The target is a VOC domain-containing protein from Bacteria.

Target sequence: MTIEAVGATSISVSNLDQAIDFYTRLLGFEEYRERLHIRGPAIEKIFGIPTAEGDVAFVRLGGFDLELFAFEAPDGFKKNPLRFTDTGGFSMSLRSGSFDDEYRRLKREGVSFKSEPVEYEGRIKVAVMCDPDGNCMQLTSWPAEEA

Starting binder, a 94-residue minibinder: GPPSTPAGRELDRFARAVYRDLRALVEREVARGLSASDIRRQVFRLRTEAAGELQRLARRAGPEATPVLKGYYRRLEEIKAALRARRREERARQ

Co-folded model of the target and the binder:
Amino acid sequence: MTIEAVGATSISVSNLDQAIDFYTRLLGFEEYRERLHIRGPAIEKIFGIPTAEGDVAFVRLGGFDLELFAFEAPDGFKKNPLRFTDTGGFSMSLRSGSFDDEYRRLKREGVSFKSEPVEYEGRIKVAVMCDPDGNCMQLTSWPAEEA
Amino acid sequence: GPPSTPAGRELDRFARAVYRDLRALVEREVARGLSASDIRRQVFRLRTEAAGELQRLARRAGPEATPVLKGYYRRLEEIKAALRARRREERARQ
């Protein structure tokens, strides 16, 4: 009858183990169901991509479900080339009440940031970071803690 | 560079052992004639079985986990490359 909910968001990653480590150990997501290996005619038909085969992990943070797809076939992988201003990209906005501590920790862990943190309108700190494949997201203090 | 803490060394040792097991698995099943796709399923199973311990050790290793695991991810690319080569061989026979 109608579409009832958004079930999850999906992104493709080059290395599932690396992506899981990034989203769980570094960002605090947790795996919430068993990983899957996907292949075969049904998978190829679902995605419209012959030979599609790969692994899937399921991670969540604060009610947000993210599916990490690591396709091993068809061959070929490239980092996400999109700038934030290019059409077609999606990005998460992640919130932290301890923004400065998290920024310093993530930077120390080698997370790629587009810039130093910026304080916007005297209220919100923002820094854009990317996962290992160039899938970028905003680390924010939003909503700001009231001063 | 090589890990400098005991926790980092333990993580590195375990990750290298998993890689050796994956290499042995791939070599054995290729010799037995399994397809690249079937071998990928077995590789997935072994990686999944090792994942809990790898994650536990990585958390104990703290900041040193990231560079240690980067080496492991690079070695996994060797496994992927071997399976891509086998797939090309399978397609060439068709």
């Amino acid at each position: 009858m109608t579409i009832e909910a958004v079930g999850a968001t999906s992104i493709s990653v080059s290395n599932l183990d690396q992506a899981i480590d990034f989203y769980t150990r570094l960002l605090g997501f947790e795996e919430y169901r068993e990983r899957l290996h996907i292949r075969g005619p049904a998978i190829e038909k679902i995605f419209g991509i012959p030979t599609a085969e790969g692994d899937v992990a399921f991670v969540r943070l604060g009610g947000f479900d993210l599916e990490l797809f690591a396709f091993e076939a068809p061959d070929g992988f490239k980092k996400n080339p999109l700038r934030f201003t290019d059409t077609g990209g999606f990005s998460m906005s992640l919130r932290s009440g301890s923004f400065d501590d998290e920024y310093r920790r993530l930077k120390r862990e080698g997370v790629s940031f587009k810039s130093e943190p910026v304080e916007y309108e005297g209220r919100i700190k923002v820094a854009v970071m990317c996962d290992p494949d160039g899938n970028c997201m905003q680390l924010t203090s939003w909503p700001a803690e009231e001063a | 560079g090589p890990p400098s803490t005991p926790a980092g060394r333990e993580l590195d040792r375990f990750a290298r052992a998993v890689y050796r097991d994956l290499r042995a698995l791939v070599e054995r099943e290729v010799a037995r004639g399994l397809s690249a796709s079937d071998i990928r399923r077995q590789v997935f199973r072994l990686r999944t079985e090792a994942a809990g311990e790898l994650q536990r050790l990585a958390r104990r290793a703290g900041p040193e986990a990231t560079p240690v695991l980067k080496g492991y991810y690079r070695r996994l690319e060797e496994i992927k490359a071997a399976l891509r080569a086998r797939r090309r061989e399978e397609r060439a026979r068709q």

Every structure and outcome below is computed, not measured, so experiments could show different binding effects.

### Trial 1: Arg84→Lys

Arg84 sits on the binder's helix 3. In the parent sequence it packs against the target's Asp75, a loop residue, and forms a salt bridge with it. Lys keeps the positive charge but has a different, slimmer head group.

Predicted affinity is lower, so Arg84 stays. Lys84 still forms the salt bridge with Asp75 but no longer packs against it. Elsewhere, binder Arg87 picks up a salt bridge with target Glu53, while binder Asp38 loses its salt bridge with target Arg39 and binder Arg41 loses its packing on target His37 and Arg39. Charge alone probably doesn't replace everything Arg does here, though the losses elsewhere may matter as much.

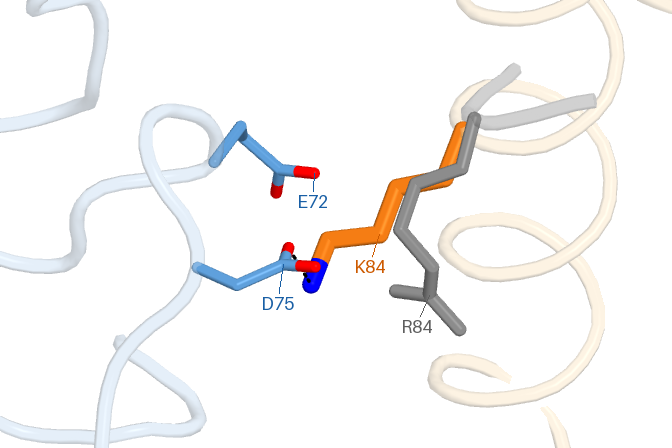
Close-up of Arg84→Lys, with the old side chain in gray, the new one in orange and target residues Glu72 and Asp75 in blue. Each close-up shows one of several predicted models, with close polar atoms joined by dashes; the description keeps to bonds found in a majority of the models.

### Trial 2: Arg40→Lys

Arg40, on helix 2, lies over two acidic strand residues of the target, Glu53 and Glu72. It packs on both and forms salt bridges with both. Lys again preserves the charge.

This change is predicted to impair binding severely, and the parent sequence is kept. The model finds no placement it trusts, so there are no new contacts to read. Since Lys could in principle still pair with Glu53 and Glu72, the contacts don't explain the size of the drop.

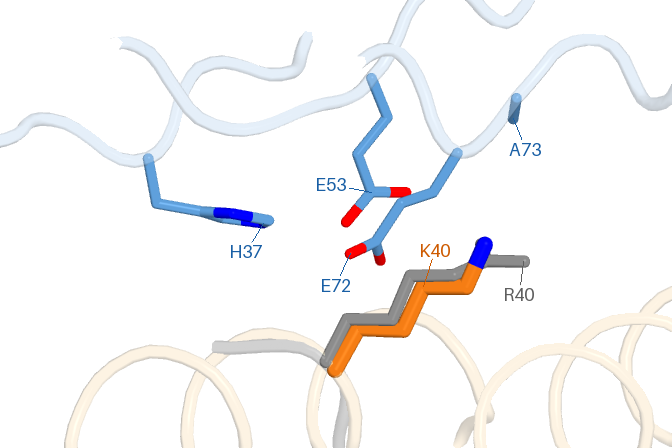
Close-up of Arg40→Lys, laid onto the earlier design's pose, with target residues His37, Glu53, Glu72 and Ala73.

### Trial 3: Glu77→Tyr

Glu77 is on helix 3, at the edge of the target loop holding Ser14 and Asn15, and makes only slight contact with them. Tyr swaps a charged side chain for a bulkier aromatic one.

The variant is far inferior by the score, and Glu77 remains. No reliable binding arrangement comes out of the model. Tyr's extra bulk may be hard to fit beside this loop, but the old contacts are too slight to settle the matter.

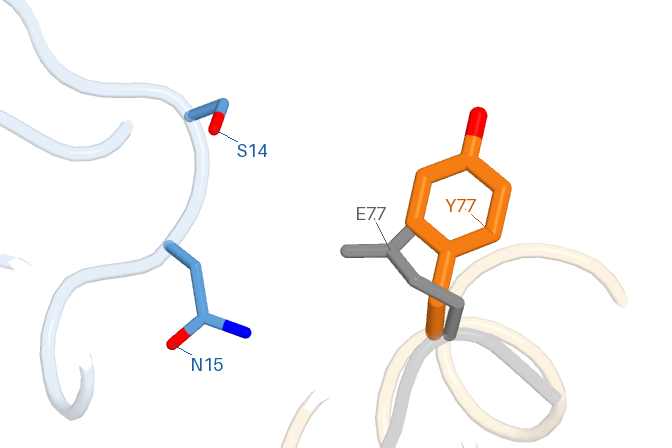
Close-up of Glu77→Tyr, laid onto the earlier design's pose, with target residues Ser14 and Asn15.

### Trial 4: Leu69→Val

Leu69, also on helix 3, just grazes Asp21 and Arg25 on a target helix. Val is still hydrophobic, only smaller.

Predicted affinity is much lower, and the parent sequence stands. The model offers no dependable pose for Val69. With so little target contact to lose, the interface doesn't account for this result.

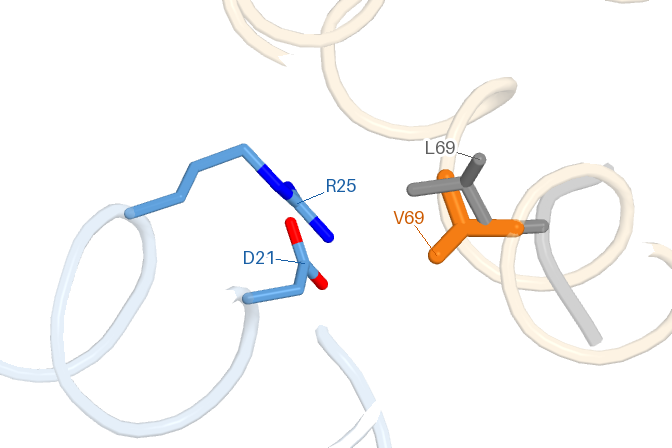
Close-up of Leu69→Val, laid onto the earlier design's pose, with target residues Asp21 and Arg25.

### Trial 5: Gln55→Tyr

Gln55, on helix 2, hydrogen-bonds to the target's Glu31, a loop residue. Tyr is larger and aromatic, but it does carry a hydroxyl.

The change is predicted to impair binding by a wide margin, so Gln55 is retained. The modelled complex is too uncertain to show what Tyr55 touches. A likely reason is that the larger ring doesn't fit where Gln does.

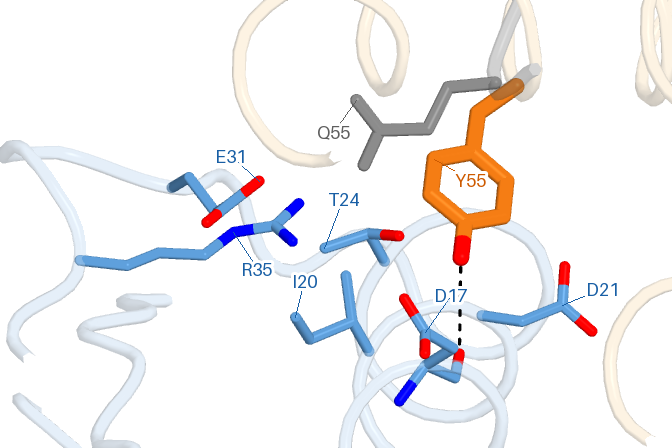
Close-up of Gln55→Tyr, with target residues Asp17, Ile20, Asp21, Thr24, Glu31 and Arg35.

### Trial 6: Arg40→Gln

This is the position from trial 2, where Arg40 packs on and forms salt bridges with target Glu53 and Glu72. Gln is polar but uncharged, so it can't keep either salt bridge.

The variant is superior by the score, and Gln40 is carried forward into the parent sequence. Gln40 packs on Glu72 only. Meanwhile, binder Arg87 gains a salt bridge with Glu53 and packs on target Ala73. Perhaps removing the charge at 40 leaves Glu53 free to pair with Arg87. That idea would also fit the failure of Lys, which keeps the charge, but it remains a guess.

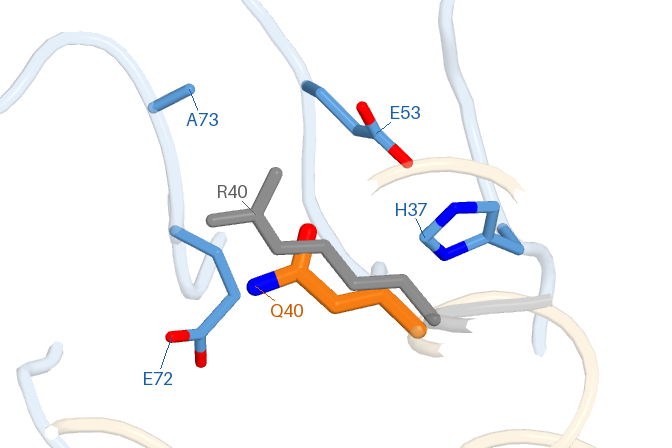
Close-up of Arg40→Gln, with target residues His37, Glu53, Glu72 and Ala73.

### Trial 7: Lys80→Glu

Lys80 is on helix 3. In the parent sequence its side chain hydrogen-bonds to the backbone of target Ser14, and it also packs on and forms a salt bridge with target Glu72. Glu reverses the charge.

Predicted affinity falls sharply, and Lys80 stays. No trustworthy pose emerges. The likely reason is simple: a negative side chain can't form a salt bridge with Glu72 and would tend to repel it.

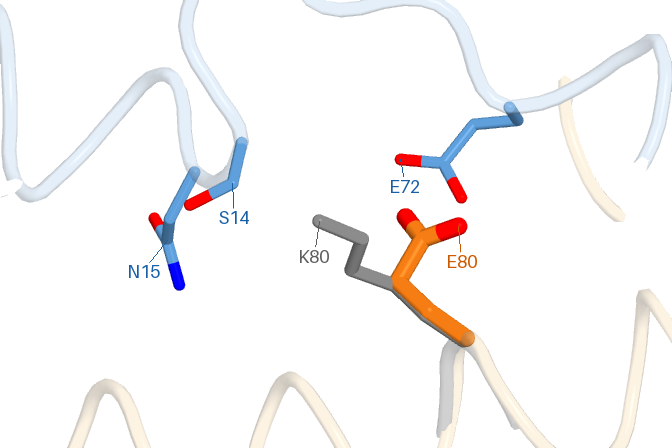
Close-up of Lys80→Glu, laid onto the earlier design's pose, with target residues Ser14, Asn15 and Glu72.

### Trial 8: Pro63→Lys

Pro63 lies at the rim of the interface, on helix 3, with minimal contact to Glu109 on a target helix. Lys brings a long, positively charged side chain near that acidic residue.

The result is far inferior by the score, and the change is dropped. The model can't place the complex with confidence. Opposite charges might have been expected to help, so the contacts leave this one unexplained.

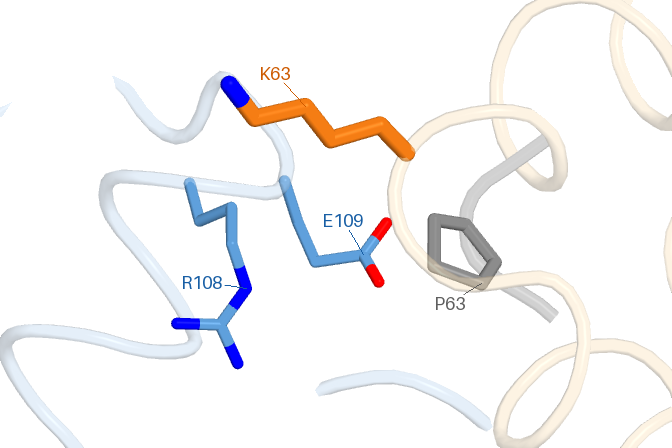
Close-up of Pro63→Lys, with target residues Arg108 and Glu109.

### Trial 9: Ser37→Gly

Ser37 is on helix 2. Its side chain hydrogen-bonds to target Arg39 and Glu53, and its backbone makes a further hydrogen bond to Arg39. Gly removes the side chain altogether.

This change is predicted to weaken binding greatly, and Ser37 is kept. Gly37 retains the backbone hydrogen bond to Arg39, but both side-chain partners are lost. The missing hydroxyl is the probable cause, though Gly also tends to loosen a helix.

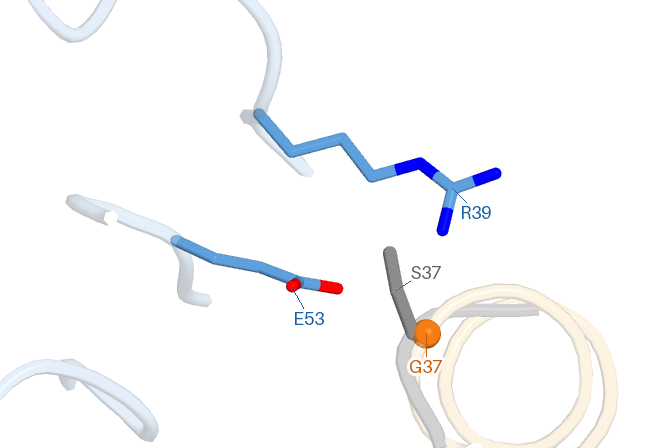
Close-up of Ser37→Gly, with target residues Arg39 and Glu53.

### Trial 10: Phe44→Asp

Phe44, on helix 2, packs on four target residues: Arg35, Leu36, His37 and Asp55. Asp is small and negatively charged.

Predicted affinity is far lower, and the parent sequence is unchanged. The model gives no clear pose. Asp can't supply the broad hydrophobic surface of Phe, and its charge is probably unwelcome near target Asp55.

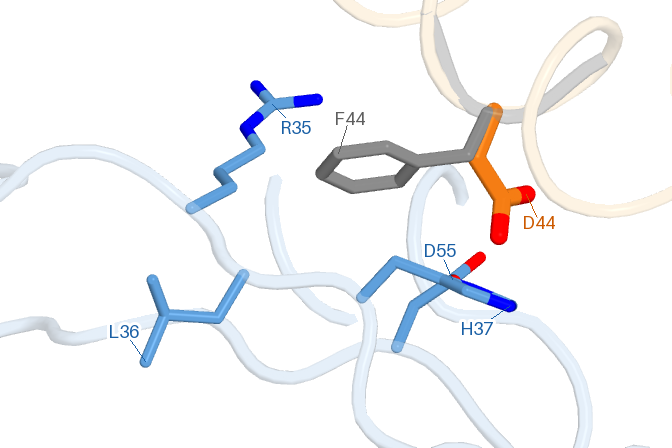
Close-up of Phe44→Asp, laid onto the earlier design's pose, with target residues Arg35, Leu36, His37 and Asp55.

### Trial 11: Gln55→His

Back at position 55, Gln still hydrogen-bonds to target Glu31. His is another polar side chain, but with a ring.

The variant is inferior by the score, though not as drastically as Tyr in trial 5, and Gln55 remains. His55 packs on target Arg25 instead, and the hydrogen bond to Glu31 is gone. Losing that bond is the likely cost, one the new packing doesn't appear to repay.

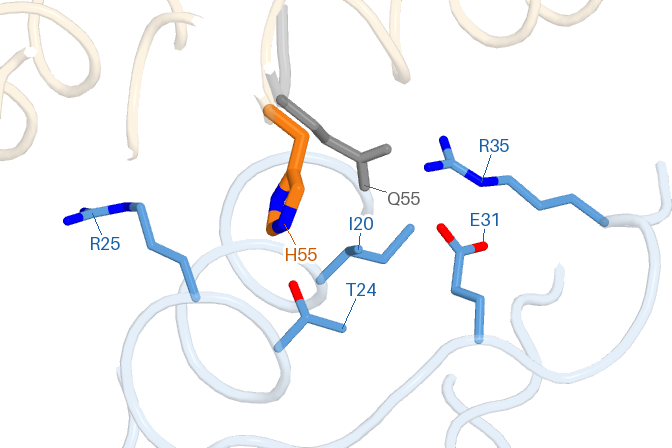
Close-up of Gln55→His, with target residues Ile20, Thr24, Arg25, Glu31 and Arg35.

### Trial 12: Asp38→Tyr

Asp38, on helix 2, forms a salt bridge with target Arg39, a loop residue. Tyr is large, aromatic and uncharged.

Binding is predicted to suffer badly, so Asp38 stays. Nothing reliable can be said about where Tyr38 goes. The loss of the negative charge opposite Arg39 is a reasonable explanation.

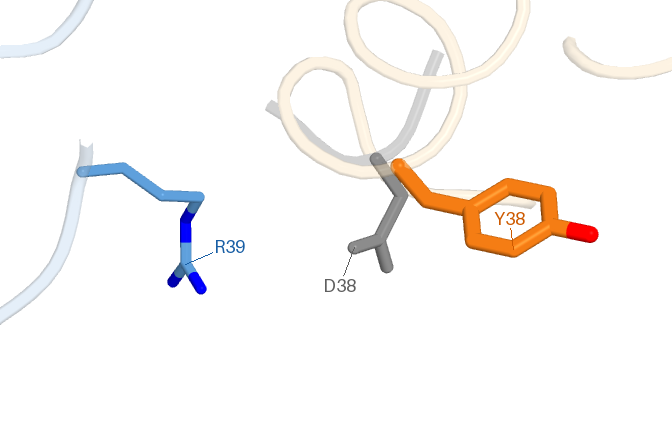
Close-up of Asp38→Tyr, with target residue Arg39.

### Trial 13: Arg47→Leu

Arg47, on helix 2, forms salt bridges with target Asp17 and Asp55. Leu is hydrophobic and can form neither.

The score puts this variant far below the parent sequence, and Arg47 is retained. Leu47 has only marginal contact with target Arg35, and the whole binder shifts. Gln55 and Ala65 gain contacts with target Thr24 and Arg25 respectively, while Ser37 loses its hydrogen bonds to Arg39 and Glu53. Leaving two acidic residues without their positive partner probably drives the drop.

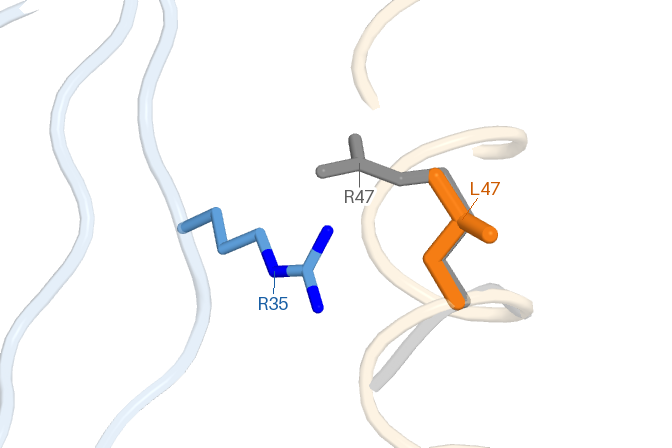
Close-up of Arg47→Leu, with the old binder laid onto the new pose and target residue Arg35.

### Trial 14: Ala51→Ser

Ala51, on helix 2, comes near target Arg35 but has little contact with it. Ser is only slightly larger and adds a hydroxyl.

This change is predicted to improve binding, and Ser51 joins Gln40 in the parent sequence. Ser51 now hydrogen-bonds to Arg35. A small polar group gaining a partner without needing much room is the likely reason.

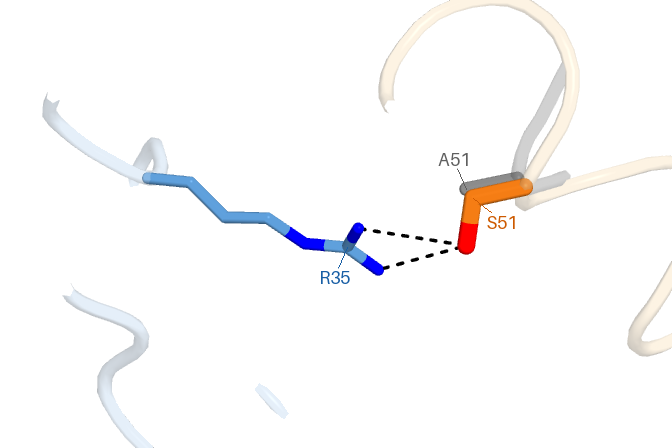
Close-up of Ala51→Ser, with target residue Arg35.

### Trial 15: Ala58→Glu

Ala58, on helix 2, makes slight contact with target Arg25. Glu is longer and carries a charge opposite to that of Arg25.

Predicted affinity is much lower, and the change is rejected. The model reaches no confident pose. A salt bridge with Arg25 looks possible on paper, so the contacts don't explain the result; crowding is one possibility.

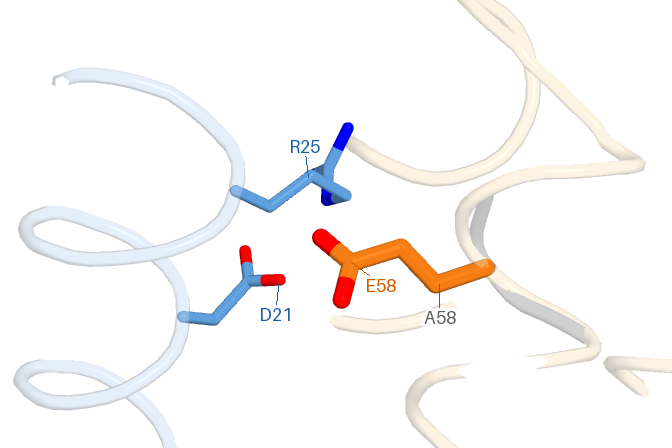
Close-up of Ala58→Glu, laid onto the earlier design's pose, with target residues Asp21 and Arg25.

### The final design

The best design is the starting binder plus Arg40→Gln and Ala51→Ser. Its predicted affinity is far higher than that of the start, and its modelled interface is confident.

Final sequence: GPPSTPAGRELDRFARAVYRDLRALVEREVARGLSASDIQRQVFRLRTEASGELQRLARRAGPEATPVLKGYYRRLEEIKAALRARRREERARQ

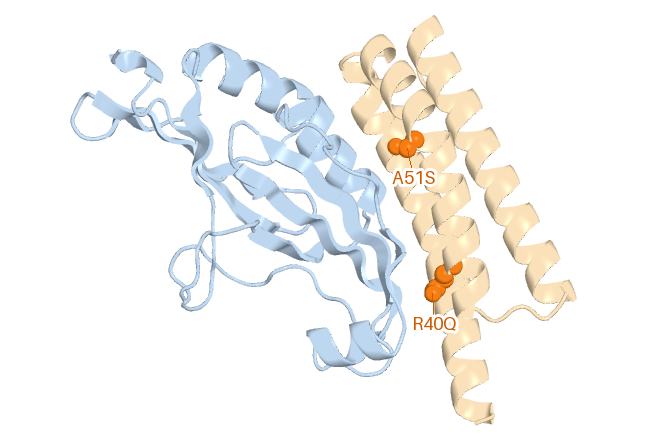
The whole final complex, with the target in pale blue, the binder in pale orange and the side chains that differ from the start as orange spheres.

### What this target wants from a binder

The predictions favor positive side chains facing the target's acidic residues, but in the right places. Arg47 serves Asp17 and Asp55, and Lys80 serves Glu72; Leu at 47 and Glu at 80 both fare far worse. In the final model, Arg84 also pairs with Glu72, Arg87 with Glu53, and Arg88 and Arg91 with Asp75. Position 40 is the caution: uncharged Gln is preferred to Arg, and Lys is worst.

Around the target's arginines, small or polar groups do well. Asp38 pairs with Arg39, Ser37 hydrogen-bonds to Arg39 and Glu53, and Ser51 reaches Arg35. Gln55 suits Glu31 better than either His or Tyr.

Position 44 calls for a broad hydrophobic side chain over Arg35, Leu36 and His37, and the one charged replacement tried there fails.

Avoid careless changes at the edges, too. Tyr at 77, Val at 69, Lys at 63 and Glu at 58 all score far worse, although the residues they replace touch the target only slightly. The contacts don't say why, so slight contact is no sign that a position is free to change.